Q: What is the target, and where is its site?

A: It is PduM, a bacterial microcompartment assembly protein from Salmonella typhimurium. The site is a hydrophobic patch of helices and loops, bordered by charged residues.

Q: The target sequence is: MNGETLQRIVEEIVSRLHRRAQSTATLSVTQLRDADCPALFCQHASLRILLIDLPLLGQLADAETGDAAARKIHDALAFGIRVQLSLHSQLLPVIPVKKLARLPLVFTDEHGLPLVLHAGSVLSYRDVALLSRGRVVVHRKCIVTAMARDAANARNIQLIKQE

The starting binder, a nanobody numbered sequentially along its chain, is: EVQLVESGGGLVQAGGSLRLFCAASGFDISRYIMSWLRQAPGKRREWVALIMRSGIPVYADSVKDRFTISRDNAKNTVSLQMNSLKPEDTAIYFCARIKDADYFFNEEGYAYWGQGTQVTVSS

Modelled complex:
């Protein structure tokens, strides 16, 4: 094998890795259930899964794998894929916010607006200060400090306290 | 005193329908997320459906498109319309008020329970 052929092979490998690192697959939950995960994970460094419903969120929260989509999300995370889940904002009052917040997942609403799920018993200034846009969801018994509330207002961050 | 009283259960053939009712007293249901759970013989209580304060319903996969939860805040009641009933729907059905959304699919997530109403679906 001459040096020019080897150089071309190396350049193609690097190009493919660069494209993968910049690539996000966007799938519905139904498409995820049908997906060929080895191919998907080789082609994309990120996944965006659209409009997760409450039963599936419950399975993810409890680390259950009865649903094929839940298994595939866990497999993606184990493979090192960055996983973003979108969900209808109307579900925010009832999602298992504390359990979901501990998972290495990114959440958005149906329009792509960031959702920050807060697992802690207190929402402080520090928790809000670095946010630029989006919504923060806290569980019913979470104490929201006056400084956190002021910081959220100043940054146009909506605070949603579950019922 | 907070109370929840379920009614409307009974024996029905597979494919049939029943409507369950939950009468609440001692609190205003309009302020709470309300749920139906069920307990089959020998099993733990499992979540069936919930209805948000806004009136938006959410269903377990096993009952989606067959059951309809609704609330009547003026009468302080919650109901569950059950259509296309299957033998696996046989259970005692309970109305409950949510306490912790992290556990919405099991007993730990709920406060205040009724005595339940038996639904039996024969094949």
């Amino acid at each position: 094998m001459n040096g020019e052929t080897l150089q071309r092979i190396v350049e193609e490998i690097v190009s493919r890795l660069h494209r993968r690192a910049q690539s996000t697959a966007t799938l519905s939950v139904t498409q995820l259930r049908d997906a060929d995960c080895p191919a998907l994970f080789c082609q994309h460094a990120s996944l965006r899964i659209l409009l997760i419903d409450l039963p599936l969120l419950g399975q993810l929260a409890d680390a259950e794998t009865g649903d094929a989509a839940a298994r595939k999300i866990h497999d993606a995370l184990a493979f090192g894929i960055r996983v973003q889940l979108s969900l209808h904002s109307q579900l925010l009052p009832v999602i298992p916010v504390k359990k979901l917040a501990r998972l290495p997942l990114v959440f958005t609403d149906e329009h792509g607006l960031p959702l920050v799920l807060h697992a802690g018993s207190v929402l402080s200034y520090r928790d809000v200060a670095l946010l630029s846009r989006g919504r923060v969801v806290v569980h019913r018994k979470c104490i929201v400090t006056a400084m956190a509330r002021d910081a959220a207002n100043a940054r146009n961050i909506q605070l949603i306290k579950q019922e | 005193e907070v109370q929840l009283v379920e009614s409307g259960g009974g024996l029905v053939q597979a494919g049939g329908s029943l409507r369950l009712f939950c009468a609440a007293s001692g609190f205003d249901i309009s302020r709470y997320i309300m749920s139906w759970l069920r307990q089959a013989p020998g099993k733990r209580r499992e979540w069936v459906a919930l209805i948000m304060r806004s009136g938006i319903p959410v269903y377990a996969d096993s009952v989606k498109d067959r059951f309809t939860i609704s609330r009547d805040n003026a009468k302080n009641t919650v109901s569950l319309q059950m259509n296309s009933l299957k033998p696996e729907d046989t259970a005692i059905y309970f109305c409950a008020r949510i306490k912790d959304a992290d556990y919405f699919f099991n007993e730990e997530g709920y406060a205040y329970w009724g005595q339940g109403t038996q639904v039996t679906v024969s094949s």

What is the evidence for how they meet?

A: All structures and outcomes here are computed, not measured.

Q: Round one changes the binder by M52L/R53T/V58F/A101P. In CDR2, M52 touches target Q90, L91 and V94, R53 forms a salt bridge with target E163, and V58 meets target L54. CDR3's A101 rests on target V94. What happens?

A: Predicted affinity is about level, so the start remains the incumbent, the best design so far. L52 touches target P93 and V94, T53 hydrogen-bonds to E163, P101 keeps V94, and F58 adds Q90, L91 and V94. That wider packing may offset the lost salt bridge.

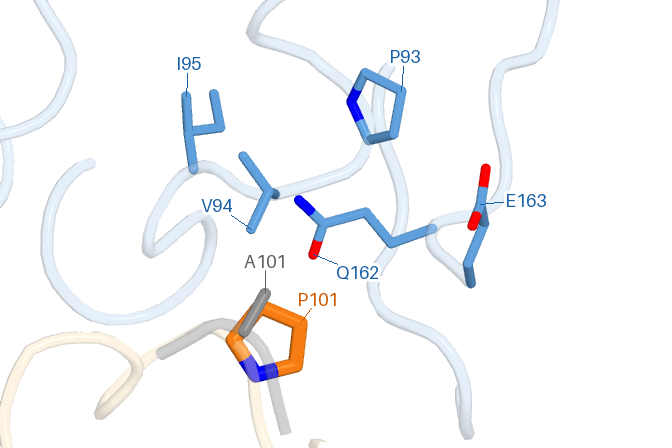
A101P is shown near target P93, V94 and I95, with the old side chain gray, the new one orange and target residues blue. Dashes in these pictures mark polar contacts in a single prediction; the discussion ignores those that don't recur across predictions.

Q: What about just R53T/A101P, at those contacts with target E163 and V94?

A: Predicted affinity falls sharply, and the binder cannot be placed reliably. M52L, V58F or both apparently compensate in round one.

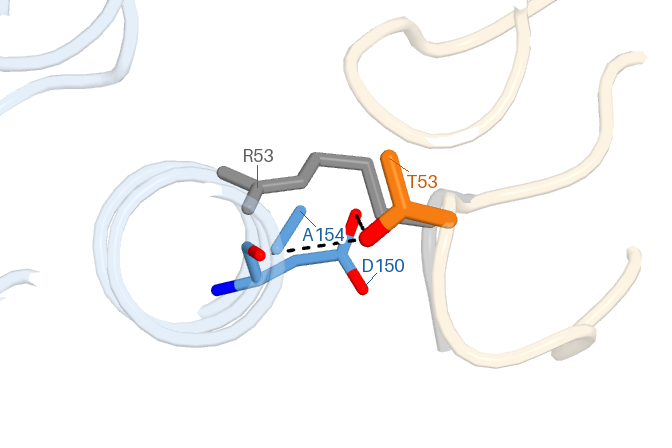
R53T is shown near target D150 and A154, with the binders superimposed.

Q: M52F/V58N/F104L/F105D revisits two CDR2 contacts and alters CDR3, where F104 lies against target L54, G58 and P96, and F105 against G58. The result?

A: Much lower predicted affinity, with an uncertain pose. Polar N58 and D105 may suit this greasy surface poorly, but no swap is isolated.

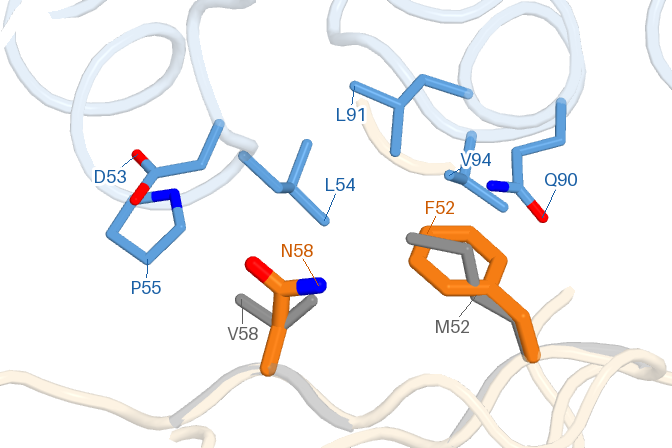
M52F/V58N is shown near target L54, Q90, L91 and V94, with the binders superimposed.

Q: And A101V/D102Y? A101 touches target V94, while D102 nestles against target P96, K98 and K99 and hydrogen-bonds to the backbone of V97 through K99.

A: Predicted affinity falls steeply, and no dependable pose emerges. Tyrosine probably cannot replace a compact carboxylate accepting backbone hydrogen bonds, though the two swaps are confounded here.

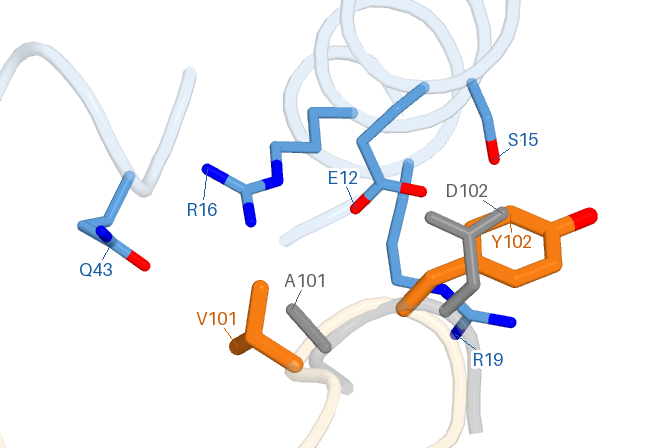
A101V/D102Y is shown near target E12, R16 and R19, with the binders superimposed.

Q: Next is R31E/V58F/A101P/F105M. CDR1's R31 has no lasting contact, and the others touch target L54, V94 and G58, respectively. How does it fare?

A: Predicted affinity rises, making this the incumbent. F58 spans target L54 and L91, P101 and M105 keep the old partners, and E31 stays unengaged. Binder N106 gains a hydrogen bond to target D62, and binder M52 shifts onto P93. The aromatic ring plausibly covers the leucines better, but the credit is shared.

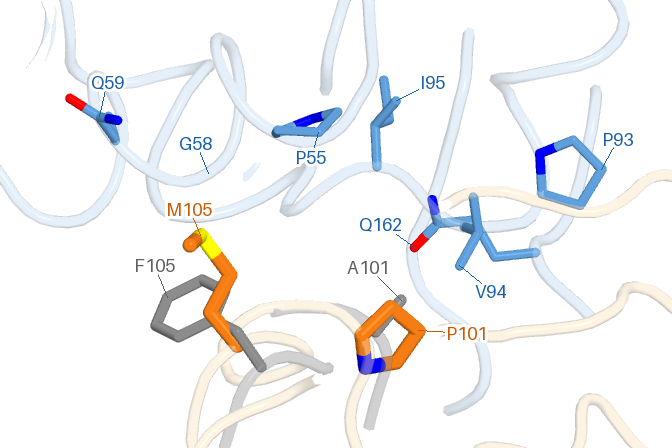
A101P/F105M is shown near target P55, G58 and V94.

Q: What does N106K do, replacing that hydrogen bond partner of target D62?

A: Predicted affinity hardly moves, so N106 stays. Lysine forms a salt bridge with target E64 instead, perhaps an even trade between acidic neighbors.

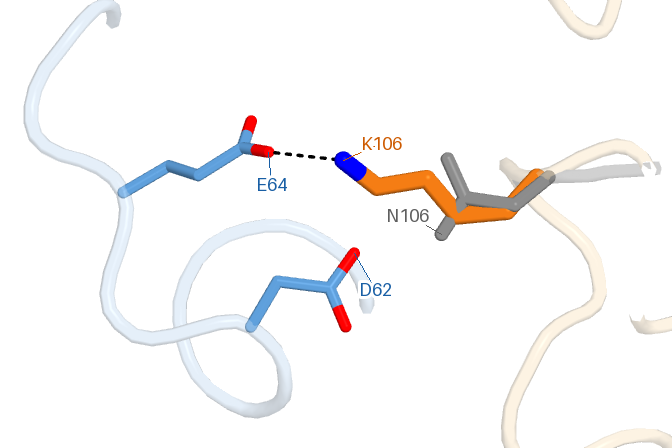
N106K is shown beside target D62 and E64.

Q: How about I33V/R53T/K99V/M105G? Binder I33 touches target V94, binder R53 and K99 only graze target E163 and R140, respectively, and M105 covers target G58.

A: Predicted affinity is lower. V33 reaches target V94 and E163, and T53 hydrogen-bonds to E163, but V99 and G105 have no stable partner, and binder L50 leaves V94. Lost packing may outweigh the gains.

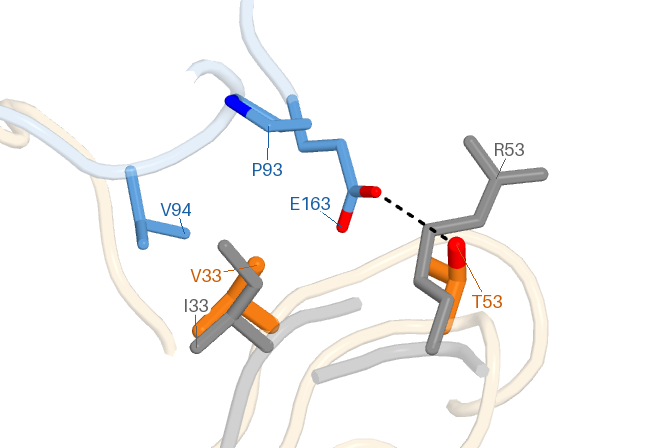
I33V/R53T is shown near target P93, V94 and E163.

Q: And P101V alone, where proline sits against target V94?

A: Predicted affinity is higher, and V101 joins the incumbent. It still touches target V94; binder M52 gains V94 and E163, while binder I33 and L50 lose V94. Branched valine may fit better, or free the loop from proline's constraint. This also points to D102Y as the likelier problem in round four.

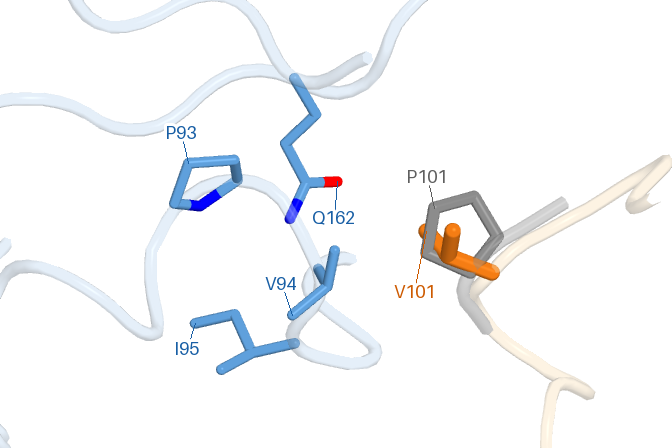
P101V is shown near target P93, V94 and I95.

Q: Then comes I29V/M52T/V101P/M105G. I29 has no regular partner, M52 touches target P93, V94 and E163, V101 meets V94, and M105 meets G58. What follows?

A: Little change in predicted affinity, so the incumbent stands. T52 and P101 touch target V94, while V29 and G105 hold no contact. New packing by binder I33 on target V94, and binder W47 and L50 on target L54, may compensate.

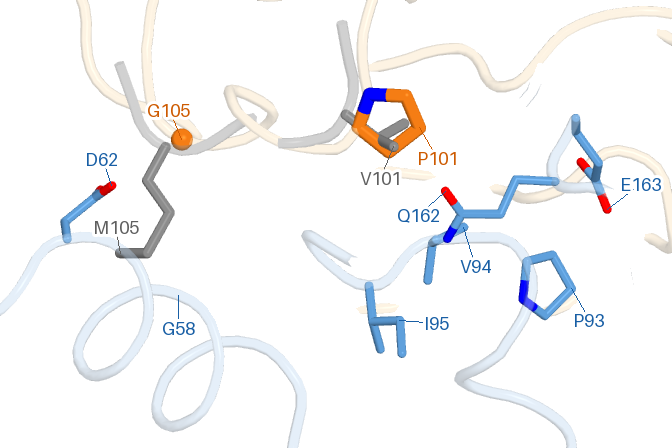
V101P/M105G is shown near target G58, D62 and V94.

Q: What of K99A/V101P? Binder K99 now lacks a consistent contact, and V101 rests on target V94.

A: Predicted affinity falls. A99 is unengaged and P101 keeps target V94, but binder M52 loses V94 and E163, and binder R53 loses its backbone hydrogen bond to E163. This fits a preference for valine over proline, although K99A may contribute.

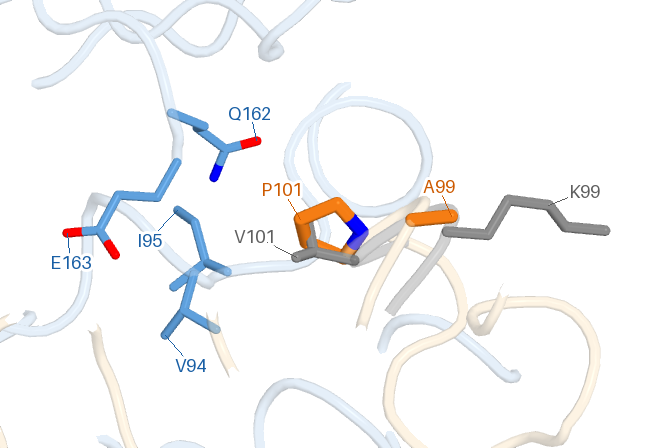
K99A/V101P is shown near target V94, I95 and E163.

Q: Binder Y59 only brushes target P55. What does Y59F do?

A: It leaves predicted affinity about the same and is not kept. Phenylalanine brushes that proline too, suggesting the hydroxyl matters little.

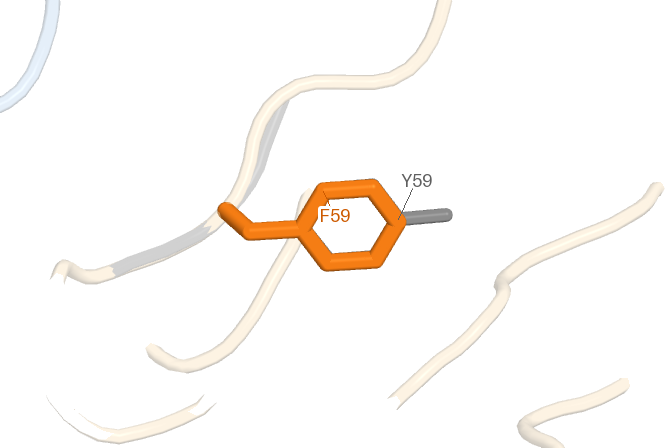
Y59F is shown with no target residue close enough to draw.

Q: Consider I33H/R53N/F58M/D102E. I33 and R53 contact target E163, F58 covers target L54, L91 and V94, and D102 holds the target backbone at V97 through K99. What happens?

A: Predicted affinity is far lower, with no trustworthy pose. Glutamate keeps the charge but may be too long for those backbone bonds. The other swaps could also be responsible.

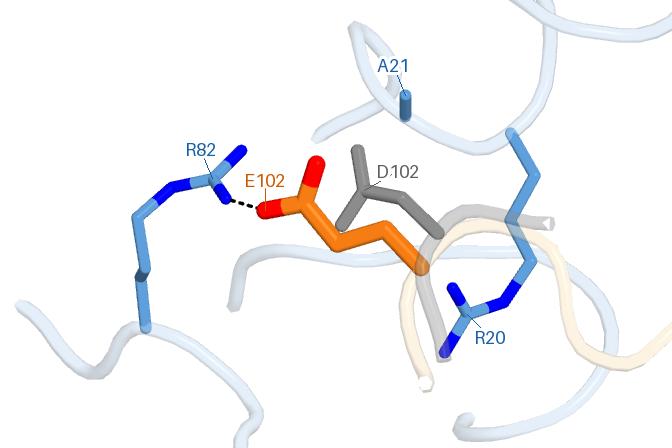
D102E is shown near target R20, A21 and R82, with the binders superimposed.

Q: And M52Y/R53K/F104K/N106K? M52 touches target P93, V94 and E163, and R53 also meets E163. F104 lies on target L54, G58 and P96, and N106 bonds to D62.

A: There is a large fall in predicted affinity, and the placement is doubtful. Burying lysine's charge in the hydrophobic seat of F104 is one plausible cause.

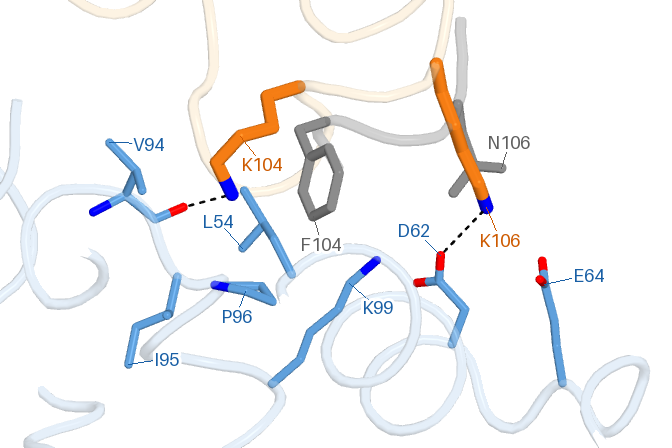
F104K/N106K is shown near target L54, D62, E64 and P96.

Q: What about Y59L, at that glancing contact with target P55?

A: Predicted affinity is lower. Leucine still skims the proline, so the contacts do not explain it. Since phenylalanine is tolerated, a ring may support the binder's own structure.

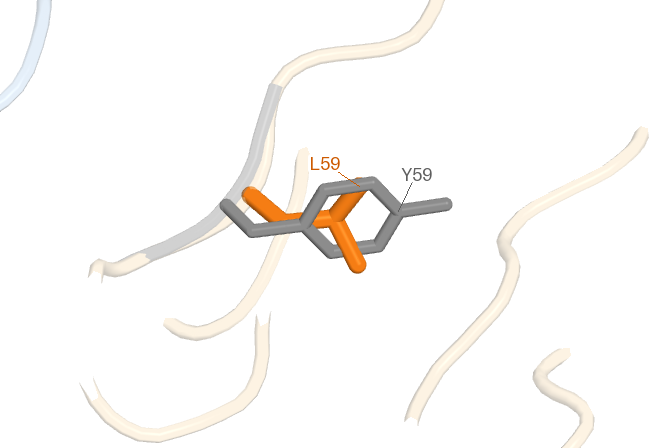
Y59L is shown with no target residue within drawing range.

Q: M52R/N106H replaces the methionine on target P93, V94 and E163 and the asparagine bonded to target D62. How does it compare?

A: Predicted affinity rises slightly, giving a new incumbent. R52 retains that packing and adds a salt bridge to target E163 and a hydrogen bond to the Q90 backbone. H106 both bonds to and leans against target D62. Either swap could help by adding contact while preserving the old partners.

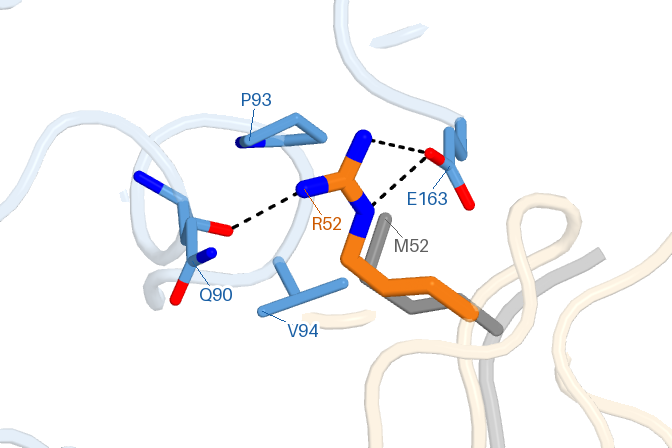
M52R is shown near target Q90, P93, V94 and E163.

Q: And R53T/F58A? R53 touches target E163 and bonds to it through the backbone, while F58 spans target L54, Q90, L91 and V94.

A: Predicted affinity falls a long way, leaving the pose unresolved. Alanine probably leaves the hydrophobic patch uncovered, though R53T may share the blame.

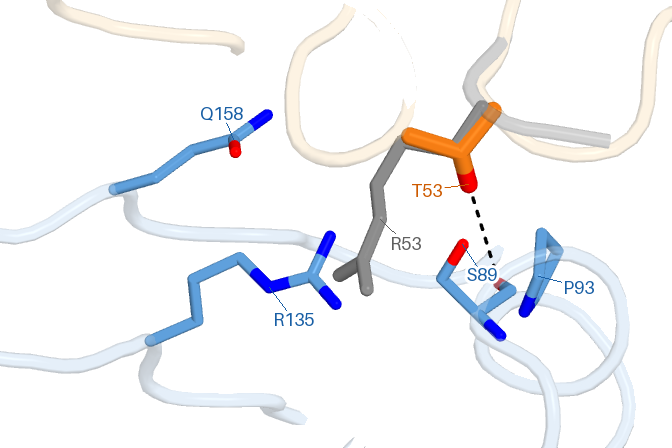
R53T is shown near target S89, P93 and R135, with the binders superimposed.

Q: Which design is best overall?

A: The incumbent carrying R31E/M52R/V58F/A101V/F105M/N106H, with a confidently modelled interface and much higher predicted affinity than the start: EVQLVESGGGLVQAGGSLRLFCAASGFDISEYIMSWLRQAPGKRREWVALIRRSGIPFYADSVKDRFTISRDNAKNTVSLQMNSLKPEDTAIYFCARIKDVDYFMHEEGYAYWGQGTQVTVSS

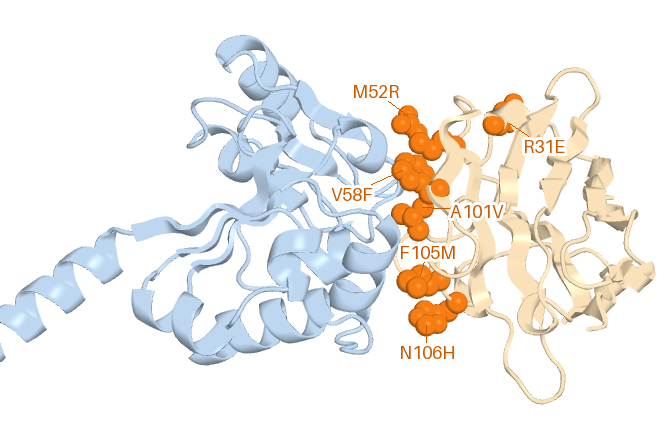
The whole final complex shows the target in pale blue, the binder in pale orange and side chains differing from the start as orange spheres.

Q: What does this target want from a binder?

A: The predictions favor a hydrophobic center: binder F58 over target L54 and L91, V101 against target V94, and F104 on target L54, G58 and P96. Around it they favor matched polar groups: binder D102 on the target backbone at V97 through K99, D100 by target K98, R52 and R53 by target E163, and H106 by target D62. Binder position 59 does better aromatic.

They disfavor designs that lengthen D102, put alanine or asparagine at 58, or replace F104. Those warnings come from combined swaps, so each is an inference, and the same swap can fare differently in different company.